The target is a peptidase M28 domain-containing protein from an Acidobacteriota bacterium.

Target sequence: MSHTLSYRLNAAVCCLVALGGQTLVAQTPTTFAPETEPLSDLVEHATRLDQPSADARFDALIALLDEHGLAYEIQPFPNRRADEAGPAQGRNVSVSIGTGDREIIVGAHADAAMLRDGSLSHAMVDNAGAVAVLARVAQTLATQDLRHRVRVLFCDLEELNLLGSEHLVGTLDPSRIAGMINVDIAGYGDTLLYGPAVGEGNDVVYTAMRHVCADAGHRCLEFAQFPPSDDRNFQAAGIPNISLGTLPELEAHQLWLMLNAGPDSGLADGFVPPILRTIHTPADTADKLDAAGMTLAYNVVMDLILELDRGAR

Starting minibinder sequence: MSEEEKKFKKFRIKQLKDLIKVIEKMMEMLRDEIKDIDDPDKKEKIRKKIEKLDKMKERLEKKIEELEKEE

This is the structural model for those sequences.
Amino acid sequence: MSHTLSYRLNAAVCCLVALGGQTLVAQTPTTFAPETEPLSDLVEHATRLDQPSADARFDALIALLDEHGLAYEIQPFPNRRADEAGPAQGRNVSVSIGTGDREIIVGAHADAAMLRDGSLSHAMVDNAGAVAVLARVAQTLATQDLRHRVRVLFCDLEELNLLGSEHLVGTLDPSRIAGMINVDIAGYGDTLLYGPAVGEGNDVVYTAMRHVCADAGHRCLEFAQFPPSDDRNFQAAGIPNISLGTLPELEAHQLWLMLNAGPDSGLADGFVPPILRTIHTPADTADKLDAAGMTLAYNVVMDLILELDRGAR
Amino acid sequence: MSEEEKKFKKFRIKQLKDLIKVIEKMMEMLRDEIKDIDDPDKKEKIRKKIEKLDKMKERLEKKIEELEKEE
């Protein structure tokens, strides 16, 4: 009984891997159209990652990908900072769609920050909202006619100085990566923000993002200086990259002023938008996520992937 | 200038106008906050913050004028 059940589960996973990249694309590709109504499941999907431990959160991520019918790969890596903080090992997770010679990478970190009292952040805004959006993106990509392979990446240990993306990038051939899209914070407000726009070699991704924003008329705010996330390891490797997210309109502009008004403005000192006092605290809870904002992030990420897929050859 | 370049410029000007609107809202919020403060040192810190926001608004207005002159 248990041997037969284990074999069936393993066979189902293998079949999903084979079906996800090959059979569905060969039958009837669909044309993507942005969603005009909120995707009501996204908030609930994000809340599944609200777990008391890193292992439980990881298991919830895997269960979410399984529910989406996604074939995934787990990339274990040693935590080189284990003597200072965190677990002995991290686990990146990826979903690959399509068969192109070059890749587009779309990533969101899945780990939660450890709080000062030793408990885990709920980590809803930072970053379960983005994880739920990207699980849906991966599901939609399986039906698209893609020129590139698209890797949807769920990085671990981003909260320990970007260790998961550091390891992942070390395994890449940068010449085979057409671009990387990082999503950090999705579904908190509906103002899009992206950056850092001053990085060398990123013109292809920023041109694509500006097209997406202009064509749809989104409220988008371009940052020369932008908060660091997993995009930084791709920048260091010379891979074209962009980081994006959503915030409430006031907070997005407050953050822009804090980071980009210039040292002579005097606006960096003591001006802290509420989002910076929310993440990495107990206040980072699911009530801050909004299905309409998460659906906006889903639409924008899909449009950006497809813009890059069409343009980045 | 191409139609694409015109679209991006229009989009950029809208971003700057939206930022100015948010700066105006922030200055209103700070002016309202002063009404409830008795400490003169705390009031003066807020007045300086309003001045800095107003100077930033002026810089952004100049940037919009420059962009409008390009076409």
């Amino acid at each position: 009984m248990s041997h037969t059940l284990s074999y069936r589960l393993n066979a189902a996973v293998c079949c999903l891997v084979a079906l996800g990249g090959q059979t569905l694309v060969a039958q009837t590709p669909t044309t993507f159209a942005p969603e005009t109504e909120p995707l009501s499941d996204l908030v609930e999907h994000a809340t599944r990652l609200d777990q008391p431990s890193a292992d439980a959160r990881f298991d919830a991520l895997i269960a979410l990908l399984d529910e989406h019918g996604l074939a995934y790969e787990i990339q274990p890596f040693p935590n080189r900072r284990a003597d200072e903080a965190g677990p002995a090992q991290g686990r990146n997770v990826s979903v690959s769609i399509g068969t192109g010679d070059r890749e587009i990478i779309v990533g969101a970190h899945a780990d939660a920050a450890m709080l000062r009292d030793g408990s885990l952040s709920h980590a809803m805004v930072d970053n379960a909202g983005a994880v739920a959006v990207l699980a849906r993106v991966a599901q939609t990509l399986a039906t698209q006619d893609l020129r590139h392979r698209v890797r949807v990446l769920f990085c671990d240990l981003e909260e320990l100085n970007l260790l998961g993306s550091e390891h992942l990038v070390g395994t890449l051939d940068p010449s085979r990566i057409a671009g990387m899209i990082n999503v950090d914070i999705a579904g908190y407000g509906d103002t899009l923000l992206y950056g850092p726009a001053v990085g060398e070699g990123n013109d292809v991704v920023y041109t694509a993002m500006r097209h997406v924003c202009a064509d749809a008329g989104h409220r988008c705010l371009e940052f020369a200086q932008f908060p660091p996330s997993d995009d930084r390891n791709f920048q260091a490797a010379g891979i074209p990259n962009i980081s994006l997210g959503t915030l409430p309109e006031l907070e997005a502009h407050q953050l822009w002023l804090m980071l980009n008004a210039g040292p002579d403005s005097g606006l960096a000192d003591g001006f802290v938008p509420p989002i910076l006092r929310t993440i990495h605290t107990p206040a980072d809870t699911a009530d801050k996520l909004d299905a309409a904002g998460m659906t906006l992030a889903y639409n924008v990420v899909m449009d950006l992937i497809l813009e890059l897929d069409r343009g980045a050859r | 200038m191409s139609e694409e370049e015109k679209k991006f410029k229009k989009f950029r000007i809208k971003q700057l106008k939206d930022l100015i609107k948010v700066i105006e809202k922030m200055m209103e919020m700070l002016r309202d906050e002063i009404k409830d403060i008795d400490d003169p040192d705390k009031k003066e810190k807020i007045r300086k913050k309003i001045e800095k926001l107003d100077k930033m608004k002026e810089r952004l207005e100049k940037k919009i004028e420059e962009l409008e002159k390009e076409e």

Nothing here is measured: all structures and binding effects are computed predictions.

## Candidate 1: positions 4, 23 and 29

For E to A at position 4, I to K at position 23 and M to I at position 29, predicted binding to the target is much lower. In the starting binder, these first-helix residues hydrogen-bond to target H211, pack against target L257 and rest on target L250, respectively. The candidate has no reliable pose. Placing a charge beside a leucine may be costly, but the edits cannot be judged separately. The starting design remains the current lead.

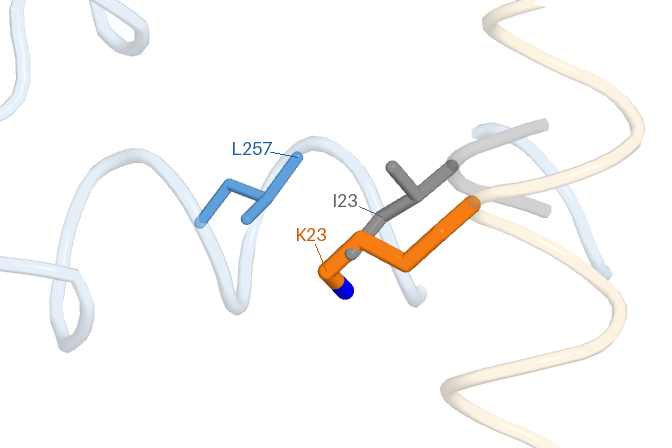
I to K at position 23 near target L257, with the old side chain gray, the new one orange and the target's residues blue. These views use one predicted model apiece and draw its polar contacts as dashes; the text follows the consensus of the predictions, so the two can differ.

## Candidate 2: positions 11, 23 and 53

The binding call for F to V at position 11, I to F at position 23 and L to Y at position 53 is a large predicted loss. In the current lead, F11 covers target C213, A214 and C220, while I23 and L53 meet target L257 and L267. Bulkier rings might crowd those leucines, but the modelled complex is too uncertain to show a cause.

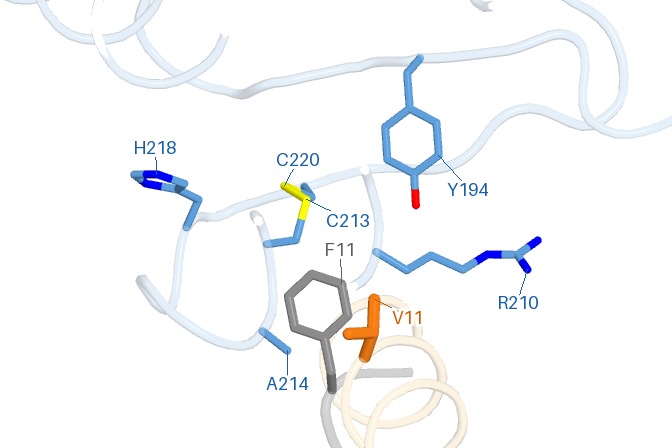
F to V at position 11, with target C213, A214 and C220.

## Candidate 3: position 59

If the binder changes R to E at position 59, its complex is expected to form far less readily. Binder R59, on the second helix, only grazes target A261 and S265, and the candidate cannot be placed with confidence. Charge reversal may matter, though such faint contacts do not explain the drop.

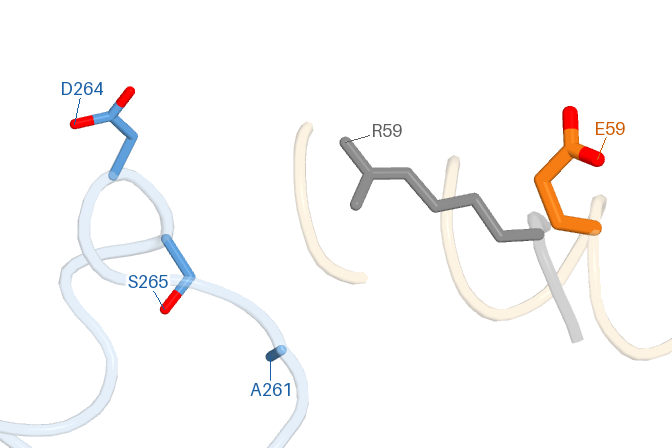
R to E at position 59, with target A261, D264 and S265.

## Candidate 4: positions 4, 11 and 29

For E to T at position 4, F to V at position 11 and M to F at position 29, computed binding is much lower. Binder T4 lacks the hydrogen bond to target H211, V11 retains only target A214, and F29 loses hold of target L250. New packing of binder Q15 on target L221 and binder M56 on target W256 apparently cannot compensate. No single edit can be blamed.

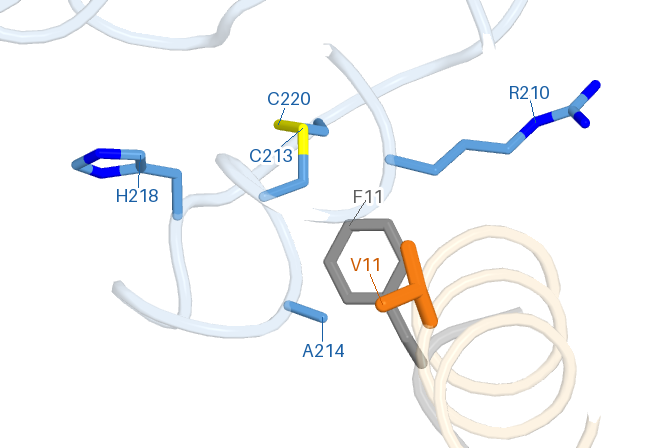
F to V at position 11, beside target R210, C213, A214 and C220.

## Candidate 5: position 52

The predicted binding call for K to Y at position 52 is a large loss. Binder K52 lies along the target loop at G266 and L267 and hydrogen-bonds to the G266 backbone. A rigid ring may follow this loop less well than a flexible lysine, although no dependable pose emerges to confirm it.

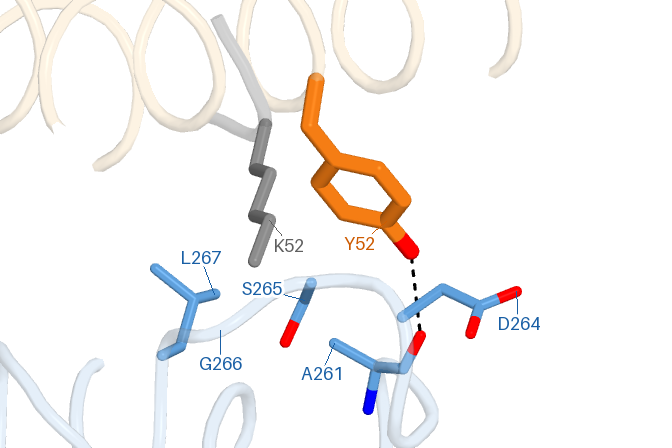
K to Y at position 52, with target S265, G266 and L267.

## Candidate 6: position 4

With E to D at position 4, the complex is predicted to form more readily. Binder D4 keeps the hydrogen bond to target H211 and now also packs against it. Aspartate is one methylene shorter than glutamate, which may hold the same acidic group more snugly against the histidine. This candidate becomes the current lead.

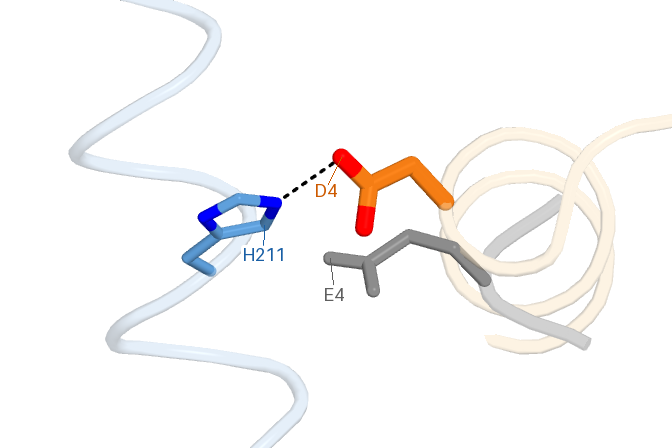
E to D at position 4, with target H211.

## Candidate 7: position 15

For Q to A at position 15, modelled binding is much lower. In the current lead, Q15 only brushes target C220, L221 and E222. Alanine keeps just a faint touch on C220, and binder M56 loses its packing against target L267. Glutamine's reach toward this strand may help seat the binder, but the contacts explain little of so large an effect.

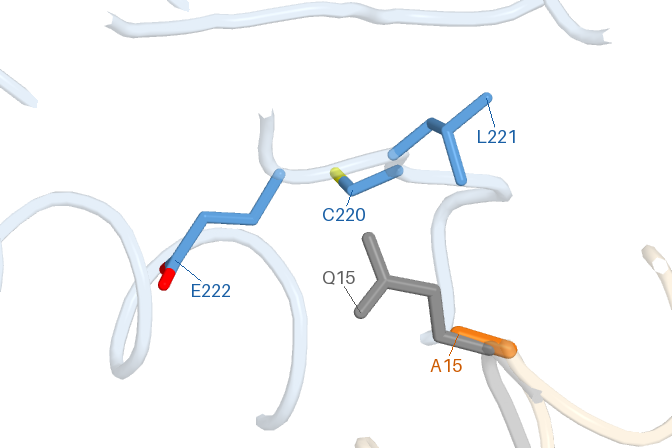
Q to A at position 15, with target C220, L221 and E222.

## Candidate 8: position 8

The binding call for F to R at position 8 is a large computed loss. Binder F8 lies against target R210 and H211, whereas R8 brings its positive charge close to that of R210. Repulsion probably replaces favorable packing. Contacts from binder K7 to target A214 and binder M56 to target L267 also disappear.

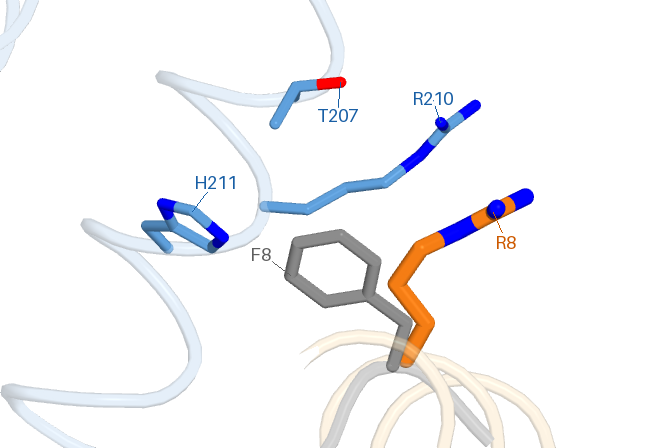
F to R at position 8, with target T207, R210 and H211.

## Candidate 9: position 22

If the binder changes V to Y at position 22, the complex is expected to form far less readily. Binder V22 nestles against E249 and H253 on a target helix. The candidate finds no trustworthy pose, perhaps because tyrosine is too large for the gap between the helices.

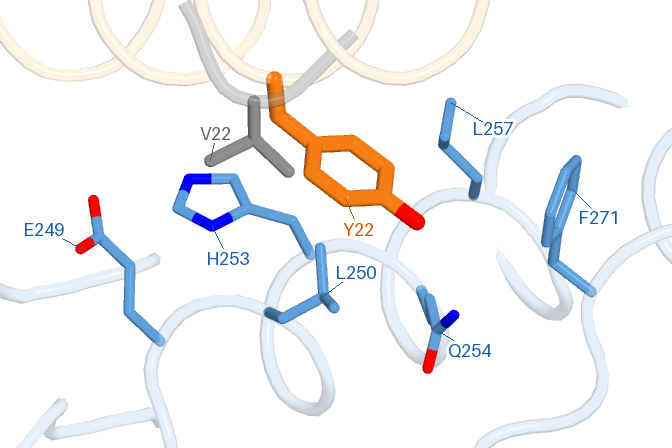
V to Y at position 22, with target E249, L250 and H253.

## Candidate 10: position 49

For K to L at position 49, predicted binding is higher. Binder K49 hardly reaches target G270, but L49 packs against target F271, and binder M26 gains contact with target H253. A nonpolar side chain likely suits the phenyl ring better than a charged one. This candidate, carrying D4 and L49, becomes the current lead.

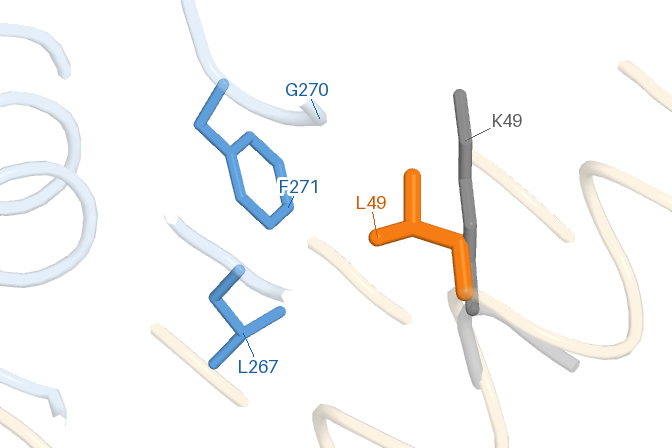
K to L at position 49, with target L267, G270 and F271.

## Candidate 11: positions 15, 22 and 49

The predicted binding call for Q to Y at position 15, V to S at position 22 and L to W at position 49 is a large loss. In the current lead, Q15 hydrogen-bonds to the backbone of target C220, V22 meets target E249 and H253, and L49 meets target F271. The candidate's placement is uncertain, so added bulk, a lost hydrogen bond and weaker packing all remain possible causes.

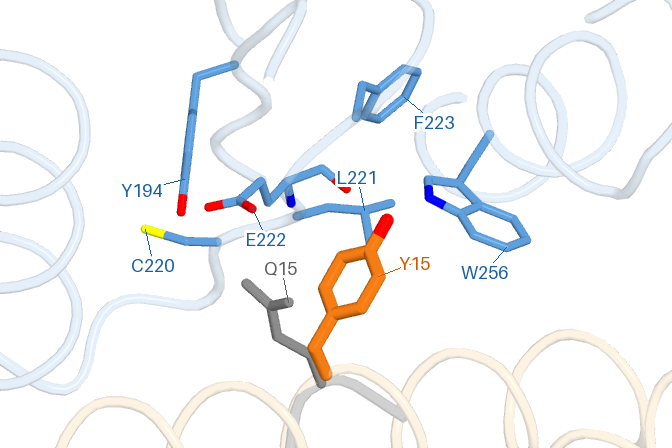
Q to Y at position 15, laid onto the current lead's pose, with target C220, L221, E222 and W256.

## Candidate 12: positions 8, 49 and 52

With F to Y at position 8, L to K at position 49 and K to R at position 52, the complex is predicted to form far less readily. Binder Y8 keeps target R210 but loses T207 and H211, and binder K49 gives up target F271. Binder R52 preserves packing on target G266 and L267 and adds a hydrogen bond to the G266 backbone. Undoing the earlier leucine edit probably contributes to the loss.

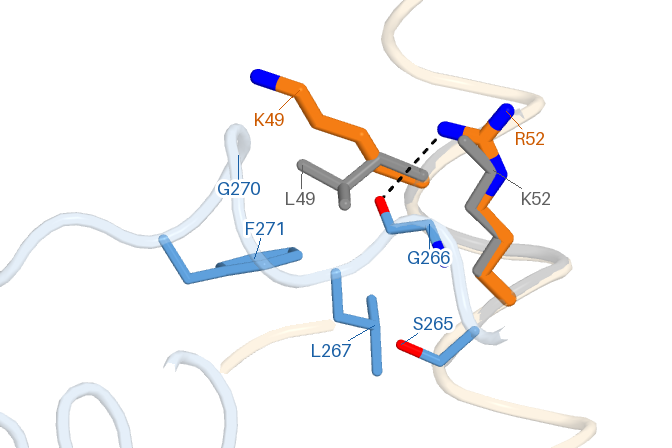
K to R at position 52 and L to K at position 49, with target G266, L267, G270 and F271.

## Candidate 13: position 8

For F to Y at position 8 alone, computed binding is lower. The ring again keeps only target R210, and binder K7 slips off target A214. Binder Q15 gains a hydrogen bond to the backbone of target E222 and binder L49 reaches target G270, apparently without offsetting this. The added hydroxyl may displace the ring. The drop is milder than in candidate 12, suggesting that the other two edits together added to that loss.

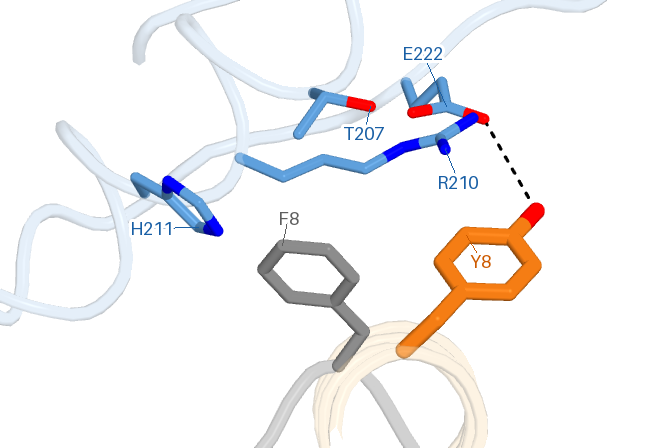
F to Y at position 8, with target T207, R210 and H211.

## Candidate 14: positions 7, 11 and 21

The binding call for K to V at position 7, F to V at position 11 and K to R at position 21 is a predicted gain. Binder position 7 trades a hydrogen bond to target H211, packing on A214 and a salt bridge with D215 for packing on R210 and H211. Binder V11 keeps target A214, leaves C213 and C220, and gains R210. Binder R21 forms a salt bridge with target E249, where lysine had no lasting contact.

Elsewhere, binder D4 gains target T207, binder F8 loses target T207 and H211, and binder Q15 shifts its backbone partner from target C220 to E222. V11 also appeared in two much poorer candidates, so its effect may depend on its neighbors. All three edits carry forward, with no separate credit to any.

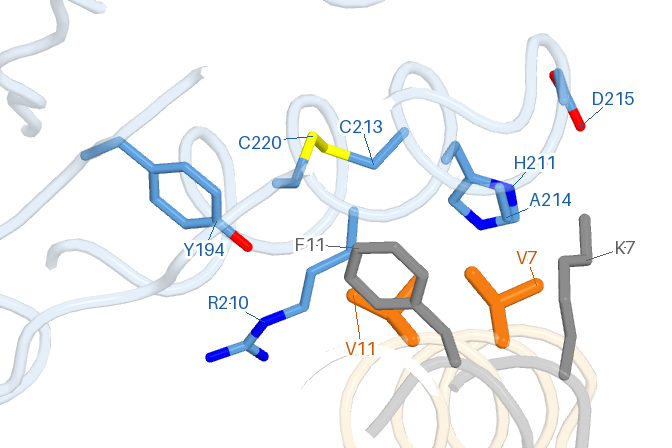
F to V at position 11 and K to V at position 7, with target R210, H211, A214 and D215.

## What the predictions favor

Candidate 14 is the best design, with predicted binding far above the start. It carries D4, V7, V11, R21 and L49.

Final sequence: MSEDEKVFKKVRIKQLKDLIRVIEKMMEMLRDEIKDIDDPDKKEKIRKLIEKLDKMKERLEKKIEELEKEE

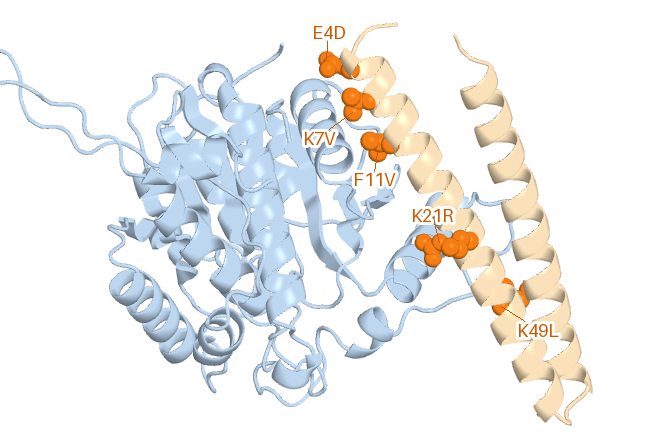
The final complex, with the target pale blue, the binder pale orange and side chains that differ from the start as orange spheres.

Along the target helix from T207 to A214, the predictions favor a short acid at binder position 4 and phenylalanine at 8. Valines at 7 and 11 are favored as a set with arginine at 21, which pairs with target E249. Glutamine at 15 supplies a hydrogen bond to the backbone of the neighboring target strand.

Nonpolar binder residues L19, V22, I23, M26 and M29 cover the target helix from E249 to L257. Binder L49, K52, L53 and M56 engage the target loop around L267 and F271, with leucine preferred to lysine at 49.

The predictions disfavor arginine or tyrosine at binder position 8, alanine at 15, tyrosine in place of compact V22 or flexible K52, and charge reversal at 59.